Side-chain substitutions in a nanobody against a FAS1 domain-containing protein

Target, a FAS1 domain-containing protein: MKVLRRSSIALLAVAALFTLSACSSEEEVAAPVEEAVALGTVVDVAVATPGFETLVAALTAAELVDVLALGGPFTVFAPTDDAFAALPAGVLEQLLLPSNKAALVKILTYHVIPGEIASSAVQDGEVPTAEGQSVTLATMGGVTVNGANVVTADVLADNGVIHAIDAVILPPDVKLSSLAKKQFLMVEAISLSRGGLFLIKLQDRIQR

Starting nanobody, numbered sequentially along the chain: EVQLVESGGGLVQAGGSLRLSCVASGITEPLLWMAWYRQPPGNERDWVATIWNQYTNYADSVKGRFTVSRDNAKNTLYLQMNSLEPEDTATYYCWDAMRRIWGQGTLVTVSS

Predicted starting complex, target first:
Amino acid sequence: MKVLRRSSIALLAVAALFTLSACSSEEEVAAPVEEAVALGTVVDVAVATPGFETLVAALTAAELVDVLALGGPFTVFAPTDDAFAALPAGVLEQLLLPSNKAALVKILTYHVIPGEIASSAVQDGEVPTAEGQSVTLATMGGVTVNGANVVTADVLADNGVIHAIDAVILPPDVKLSSLAKKQFLMVEAISLSRGGLFLIKLQDRIQR
Amino acid sequence: EVQLVESGGGLVQAGGSLRLSCVASGITEPLLWMAWYRQPPGNERDWVATIWNQYTNYADSVKGRFTVSRDNAKNTLYLQMNSLEPEDTATYYCWDAMRRIWGQGTLVTVSS
Repeated sequence: MKVLRRSSIALLAVAALFTLSACSSEEEVAAPVEEAVALGTVVDVAVATPGFETLVAALTAAELVDVLALGGPFTVFAPTDDAFAALPAGVLEQLLLPSNKAALVKILTYHVIPGEIASSAVQDGEVPTAEGQSVTLATMGGVTVNGANVVTADVLADNGVIHAIDAVILPPDVKLSSLAKKQFLMVEAISLSRGGLFLIKLQDRIQR
Repeated sequence: EVQLVESGGGLVQAGGSLRLSCVASGITEPLLWMAWYRQPPGNERDWVATIWNQYTNYADSVKGRFTVSRDNAKNTLYLQMNSLEPEDTATYYCWDAMRRIWGQGTLVTVSS
């Protein structure tokens, strides 16, 4: 009946350490394990989220889906379908043409910045984009990017974070006016076609 | 510990060419998103060119004259600079966007 307690005390001390502190600490870490559920890439999340159908179509036409699946983490300022609808009439249709792919890529890559930046971690200032030119982030009264408001923040993906914005942001050297002008002329010609007289005048100009 | 080291700068006559290199050391993953910046004497650092995967973009002032490229087997980013002008005089910096690190810079001087 010798001091089995010295061996028992050593075993109890080890058991107490494992049962009380180690388990609790690991269970605190285990709470984040719910994030191990595969969210997919920023594109996969955009596909699964209502309100990004136009963005997904634009990324597909620009051939950026696979590009955004590689690397990261990214922060994507994703225009909603309503944001795209606020573009001048016909502009989106023109940008989706294969002949305008370079302009589409330029615009879409302007919406991507490096790092996984939660809305709470945004700091005021200029940040370079995948397009190369910078955007201005601001936090007064909510998060904005070049004045576009973040309307839904912190949509998580495995390779980054998505912030939905209420406007399409444009690189400073992109001109939309020529595309809108072309679409406007086509619409005006159609609406006057029943008058007959306008079509005659249009053909006289074209013949010249 | 990841480091970027630029090289290939020097003195060149207007209309000449230089090729800058940026070697990345201590990396285990490919160079996916890289850029070149330049700082003219007494001025702010200006964007020059970006490469992201296969896509490239250039500042208007260098389009058609400069070409960015990458060799992932050598962990090296390049900037081919043709038709150099005195306004191209600057210290050129390599930037790794994913790791958010800068190189030390290489000086390019273009004499008229």

All structures here were predicted by computer, and all effects were computed at their binding interfaces rather than measured.

The first step changed the binder's Ala97 to Thr, and predicted affinity fell sharply. Ala97, in CDR3, had rested against the target's Pro114. The variant could not be placed reliably on the target, so its contacts were unknown, but a branched, polar side chain may fit poorly where a methyl group meets the proline ring.

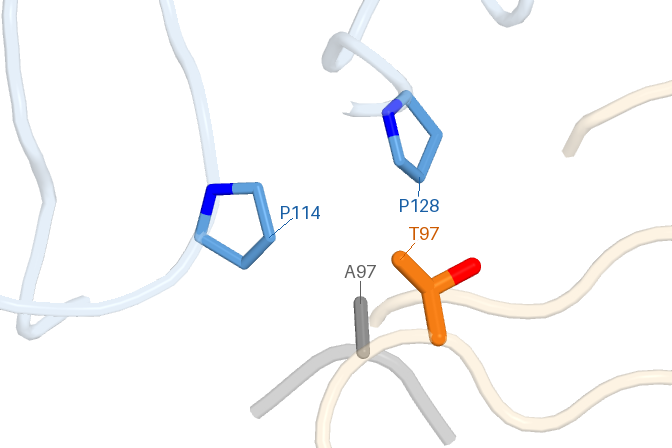
Ala97 to Thr near the target's Pro114 and Pro128, with the old side chain gray, the new one orange and target residues blue. Dashes in these pictures mark polar contacts in a single prediction; a bond that most other predictions lack is treated as absent in the text.

Trp33 to Phe, in CDR1, gave a far poorer predicted binder. The tryptophan had covered a broad, mostly nonpolar patch of the target made of Phe74, Val112, Ile113, Pro114, Thr129 and Ala130. No dependable binding geometry emerged with phenylalanine, suggesting that a single ring could not replace the larger indole.

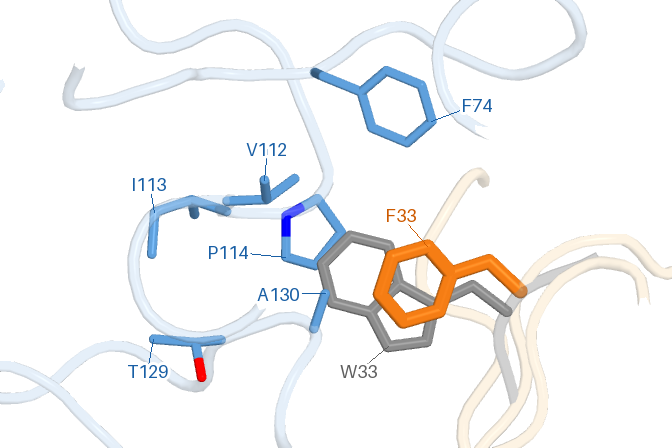
Trp33 to Phe with the target's Phe74, Val112, Ile113, Pro114, Thr129 and Ala130.

The next step paired Thr50 to Ser with Tyr55 to Phe, both in CDR2, and ranked worse. Thr50 had only grazed the target's Ala130 and Gly132. Tyr55 had lain against the target's helical residues Leu64, Val67 and Val105 and hydrogen-bonded to the backbone of Glu63. The variant's placement was uncertain, and the loss of a methyl group could not be separated from that of a hydroxyl.

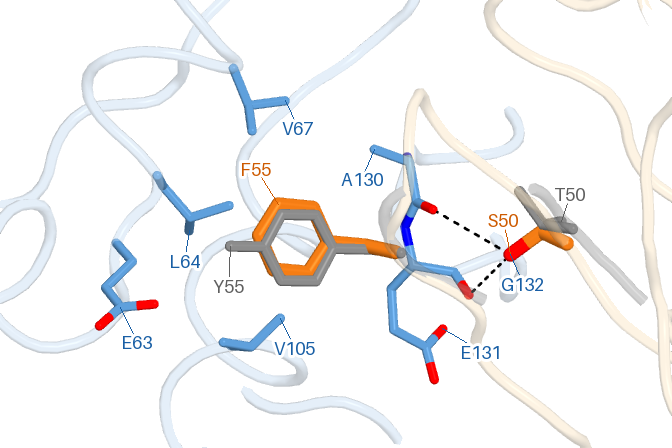
Tyr55 to Phe and Thr50 to Ser with the target's Glu63, Leu64, Val67, Val105, Ala130, Glu131 and Gly132.

With Trp52 to Asn, Tyr55 to Met and Ala97 to Met together, predicted affinity was much lower. Trp52, in CDR2, had occupied a largely hydrophobic site formed by the target's Val67, Leu68, Phe74, Thr109, Val112 and Ala130. A small amide would be expected to cover this poorly, although the variant had no trustworthy pose and either methionine could also have contributed.

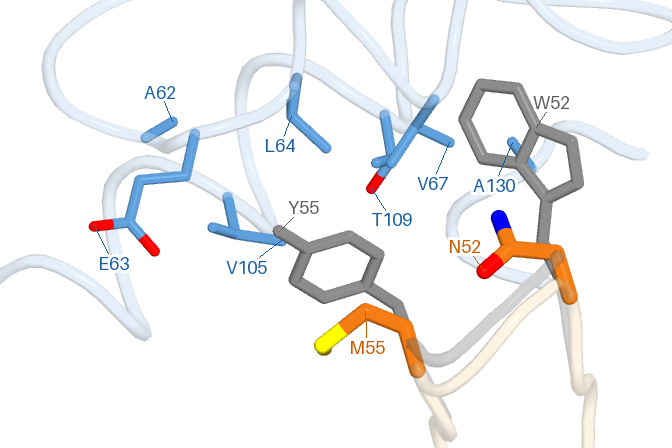
Trp52 to Asn and Tyr55 to Met, laid onto the earlier design's pose, near the target's Leu64, Val67, Val105, Thr109 and Ala130.

Thr50 to Ile, on its own, ranked far worse. The threonine's light contact with the target's Ala130 and Gly132 did little to explain so large a loss, and the new complex was too uncertain to read. There may be little spare room beside this stretch of target backbone.

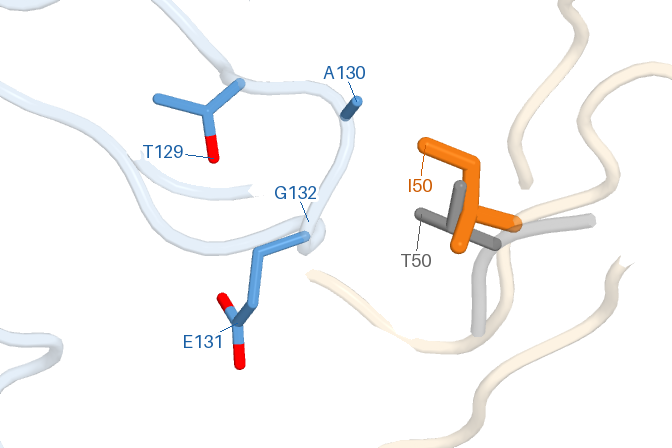
Thr50 to Ile beside the target's Thr129, Ala130, Glu131 and Gly132.

Leu32 to Ser, Asn57 to Lys and Arg100 to Ser together made a much poorer predicted binder. Leu32 had leaned on the target's Leu70, Asn57 had hydrogen-bonded to the backbone of Glu131, and Arg100 had brushed Pro114, Gly115 and Ile117. The variant found no convincing position, and the loss could not be assigned to one substitution. The starting design remained the current lead.

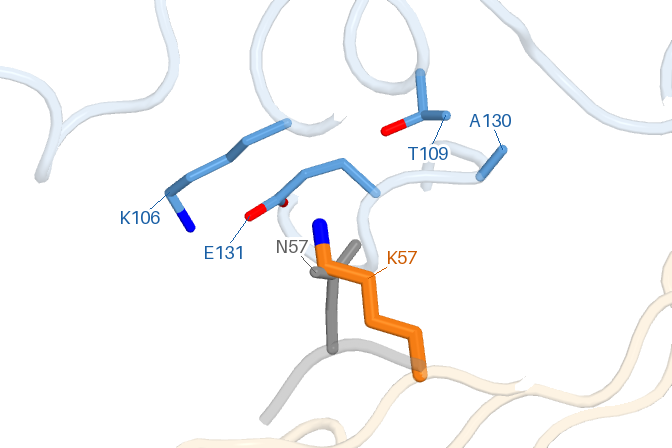
Asn57 to Lys near the target's Lys106, Thr109, Ala130 and Glu131.

Next came Asn53 to Gly, Gln54 to Asp and Arg100 to Gln, and predicted affinity rose sharply. Position 53 went from skimming the target's Val67 and Leu70 to skimming only Val67, and position 54 made no lasting contact in either form. Gln100 stayed lightly against the target's Pro114 and Gly115 but no longer reached Ile117. These marginal contacts did not explain the gain. Glycine may have eased the CDR2 turn, or the more negative charge may have suited the binding site, but neither idea was tested separately. All three substitutions were carried into the current lead.

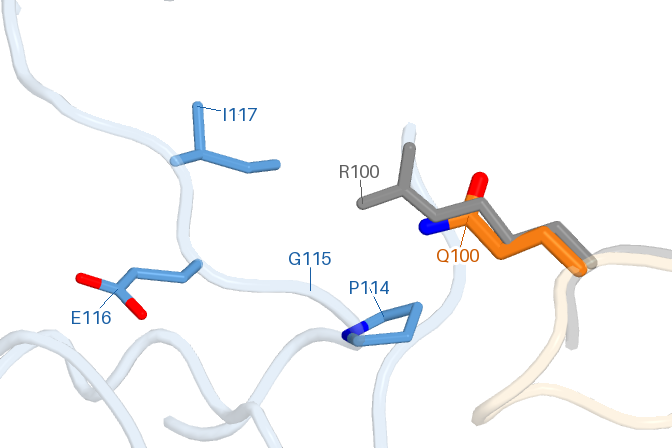
Arg100 to Gln beside the target's Pro114, Gly115, Glu116 and Ile117.

Leu32 to Phe gave a better predicted binder. In the current lead, this CDR1 leucine had sat against only the target's Gly71. Phenylalanine kept that contact and also reached Val67 and Phe74, so its broad ring probably buried more nonpolar surface between the helix and the strand. Phe32 was kept.

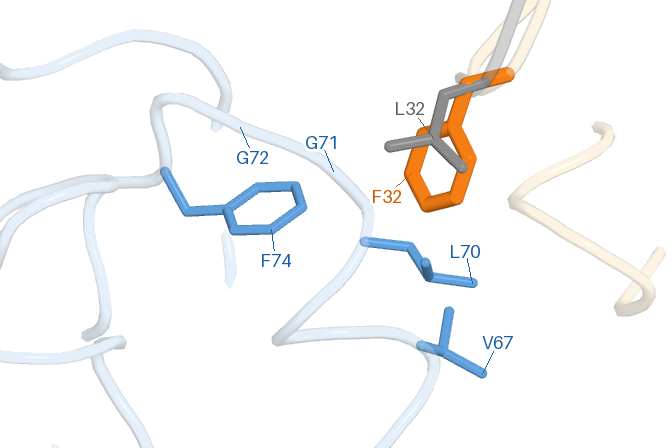
Leu32 to Phe among the target's Val67, Leu70, Gly71, Gly72 and Phe74.

The following step combined Leu31 to Arg, Phe32 to Leu and Trp33 to Phe, and ranked far worse. Leu31 had made no stable contact with the target, whereas Phe32 and Trp33 had both met its Phe74 and the surrounding surface. The variant could not be positioned with confidence. Each of the changes at 32 and 33 had already been the poorer option in a single comparison, so the arginine's effect remained unknown.

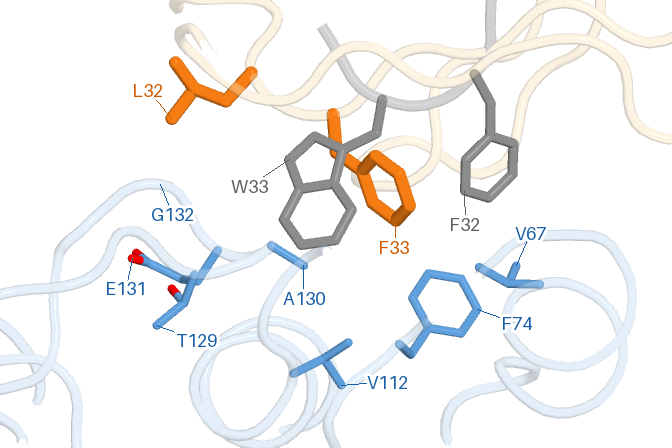
Trp33 to Phe and Phe32 to Leu near the target's Val67, Phe74, Val112, Thr129, Ala130, Glu131 and Gly132.

Predicted affinity fell steeply with Phe32 to Leu, Tyr55 to His and Gln100 to Arg. Leu32 held on to the target's Gly71 but gave up Val67 and Phe74. His55 kept Leu64 while losing Val105 and the hydrogen bond to the Glu63 backbone. Arg100 gained a hydrogen bond to the backbone of the target's Pro114, which evidently did not rescue the combination. Reduced hydrophobic contact was a plausible cause, though the three effects were not separated.

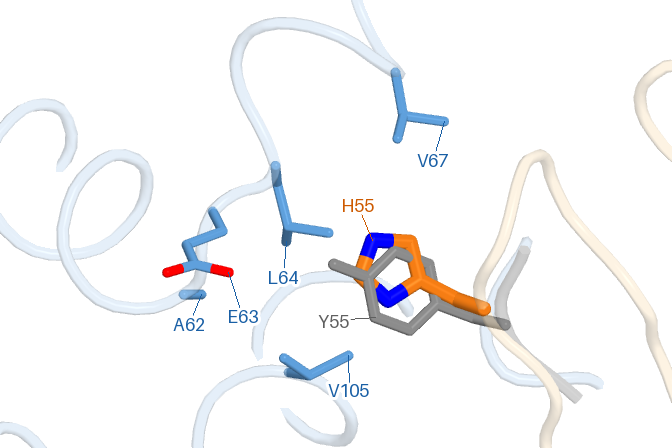
Tyr55 to His near the target's Ala62, Glu63, Leu64, Val67 and Val105.

Trp52 to Ser, alone, produced a far poorer predicted binder. In the current lead, the tryptophan had touched the target's Leu64, Val67, Leu68, Phe74, Thr109 and Ala130. The serine variant gave no reliable complex, probably because so small and polar a side chain left this hydrophobic site unfilled.

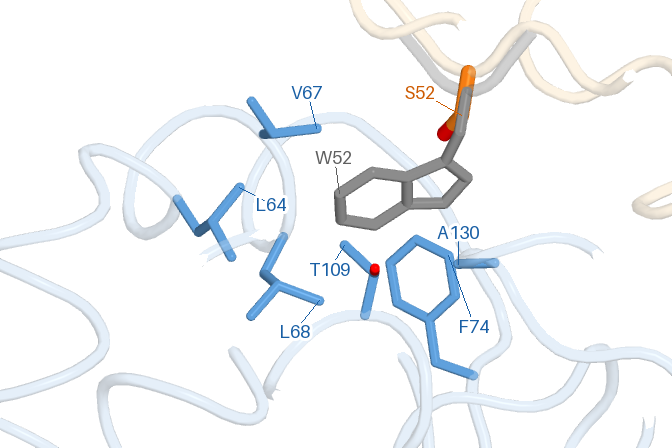
Trp52 to Ser, laid onto the earlier design's pose, with the target's Leu64, Val67, Leu68, Phe74, Thr109 and Ala130.

Trp52 to Phe together with Tyr55 to Val ranked better. Phe52 retained the target's Val67, Leu68, Phe74, Thr109 and Ala130, losing only Leu64, which suggested that the site needed a hydrophobic ring but not specifically an indole. Val55 kept the target's Val105 and gave up Leu64 and the Glu63 hydrogen bond, so that bond was dispensable in this pairing. Elsewhere, the binder's Lys63 was no longer close to the target's Lys106, possibly relieving some repulsion. Neither substitution could be credited alone, and both entered the current lead.

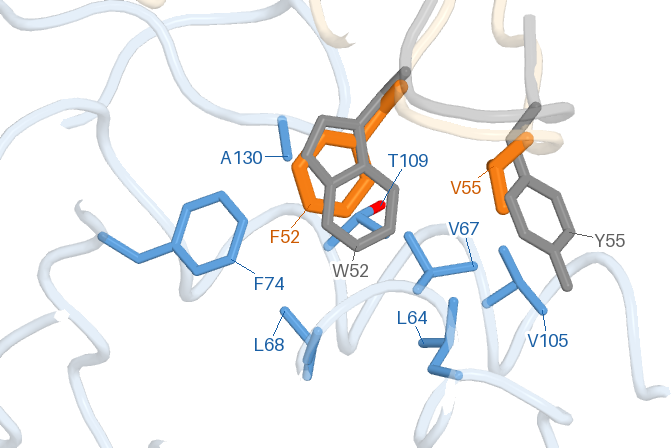
Trp52 to Phe and Tyr55 to Val with the target's Leu64, Val67, Leu68, Phe74, Val105, Thr109 and Ala130.

For Trp33 to Tyr with Thr50 to Asn, predicted affinity was far lower. Tyr33 kept the target's Pro114 and Ala130 and hydrogen-bonded to the backbone of Thr129 and Ala130, but lost Phe74, Val112 and Ile113. Asn50 bonded to the backbone of the target's Ala130, and the binder's Asn57 to that of Glu131. Meanwhile the binder's Trp47 came away from Glu131, and its Lys63 again approached the target's Lys106. The added hydrogen bonds apparently could not make up for the lost nonpolar contact and the returning charge repulsion.

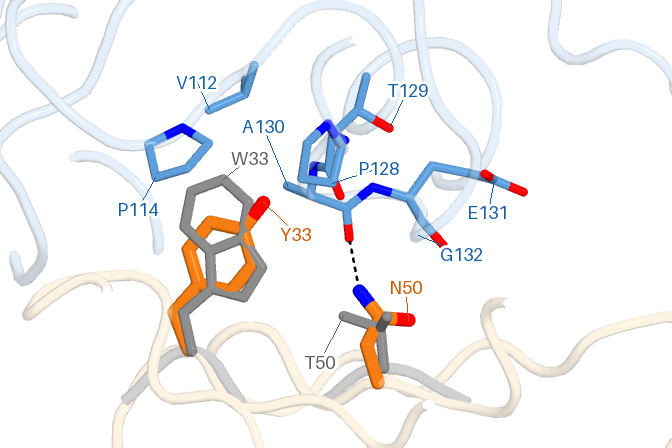
Trp33 to Tyr and Thr50 to Asn with the target's Val112, Pro114, Pro128, Thr129, Ala130, Glu131 and Gly132.

Asn57 to Ala left predicted affinity about the same. In the current lead, Asn57 had rested on the target's Glu131 without a hydrogen bond, and alanine only grazed that residue. The contact seemed to contribute little, and Asn57 was retained.

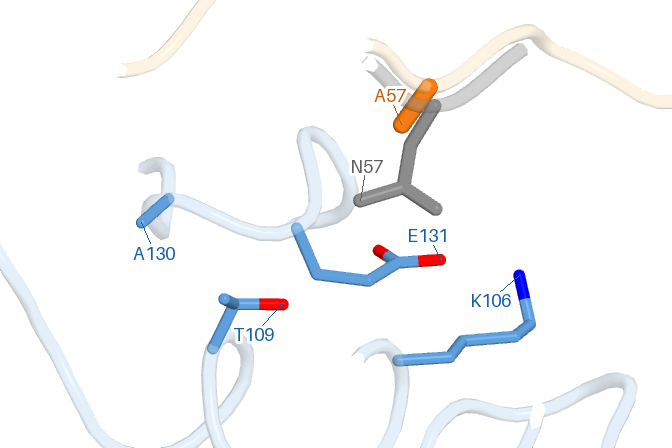
Asn57 to Ala near the target's Lys106, Thr109, Ala130 and Glu131.

Arg99 to Ser ranked about level with the current lead. Neither side chain at this CDR3 position made a persistent contact with the target, consistent with the lack of effect. The substitution was not carried forward.

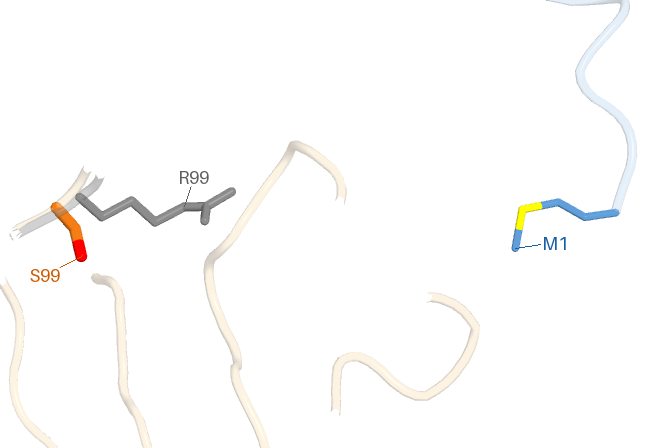
Arg99 to Ser, with the target's Met1 drawn.

Thr50 to Lys with Trp95 to Phe made a much poorer predicted binder. Where threonine had lightly touched the target's Ala130, Glu131 and Gly132, Lys50 pressed against Ala130 and Glu131 and hydrogen-bonded to the Ala130 backbone. Phe95 lost the tryptophan's contact with the target's Pro128. The binder's Asn57 traded its packing on Glu131 for hydrogen bonds, while Trp47 lost Glu131 and Met98 lost Pro114. The long lysine may have displaced its neighbors, or the smaller ring may have loosened CDR3.

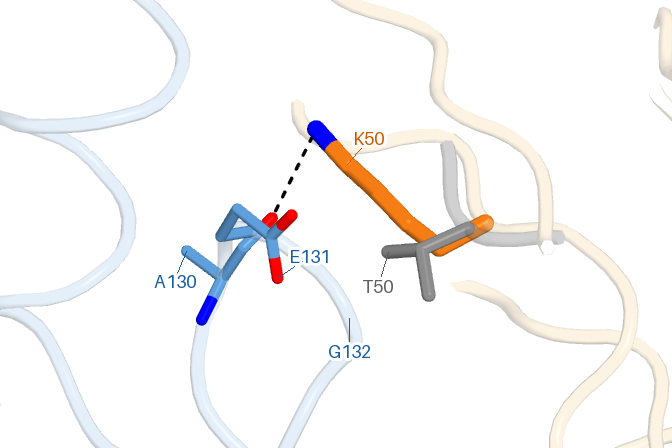
Thr50 to Lys beside the target's Ala130, Glu131 and Gly132.

The best design overall carried Leu32 to Phe, Trp52 to Phe, Asn53 to Gly, Gln54 to Asp, Tyr55 to Val and Arg100 to Gln. It ranked far better than the start, and its interface was predicted with confidence.

Final nanobody: EVQLVESGGGLVQAGGSLRLSCVASGITEPLFWMAWYRQPPGNERDWVATIFGDVTNYADSVKGRFTVSRDNAKNTLYLQMNSLEPEDTATYYCWDAMRQIWGQGTLVTVSS

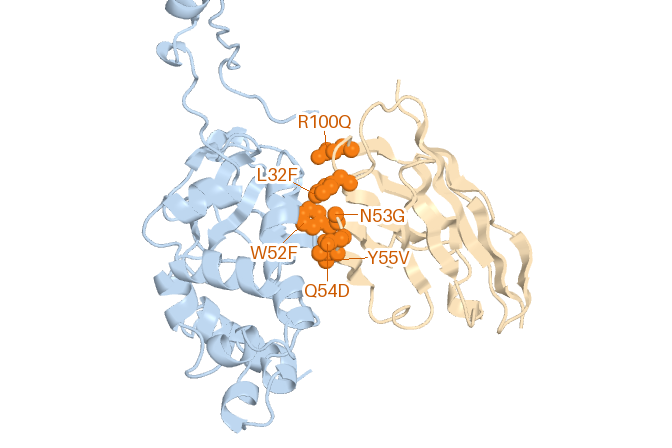
The whole final complex, with the target pale blue, the binder pale orange and side chains that differ from the start as orange spheres.

For this target, the predictions favored broad hydrophobic coverage around its Phe74, carried by three aromatic binder residues. Trp33 spanned the strand surface toward Pro114 and Ala130, Phe52 filled the site by Val67, Leu68 and Thr109, and Phe32 reached Val67 and Gly71. Around them, the binder's Val55 met the target's Val105, Trp47 lay along Glu131 to Gln133, Trp95 met Pro128, and Ala97 and Met98 covered Pro114. Gly53, Asp54 and Gln100 were favored as a group, while binder positions 57 and 99 tolerated smaller side chains. The binder's Asp60 remained near the target's like-charged Asp173, and no substitution was tried there.

The predictions argued against a smaller ring at binder position 33, a small polar residue at 52 and anything larger than alanine at 97. Every variant that replaced Thr50 also ranked worse, although only isoleucine was tried alone. Designs that gained hydrogen bonds while giving up hydrophobic contact were consistently poorer predicted binders.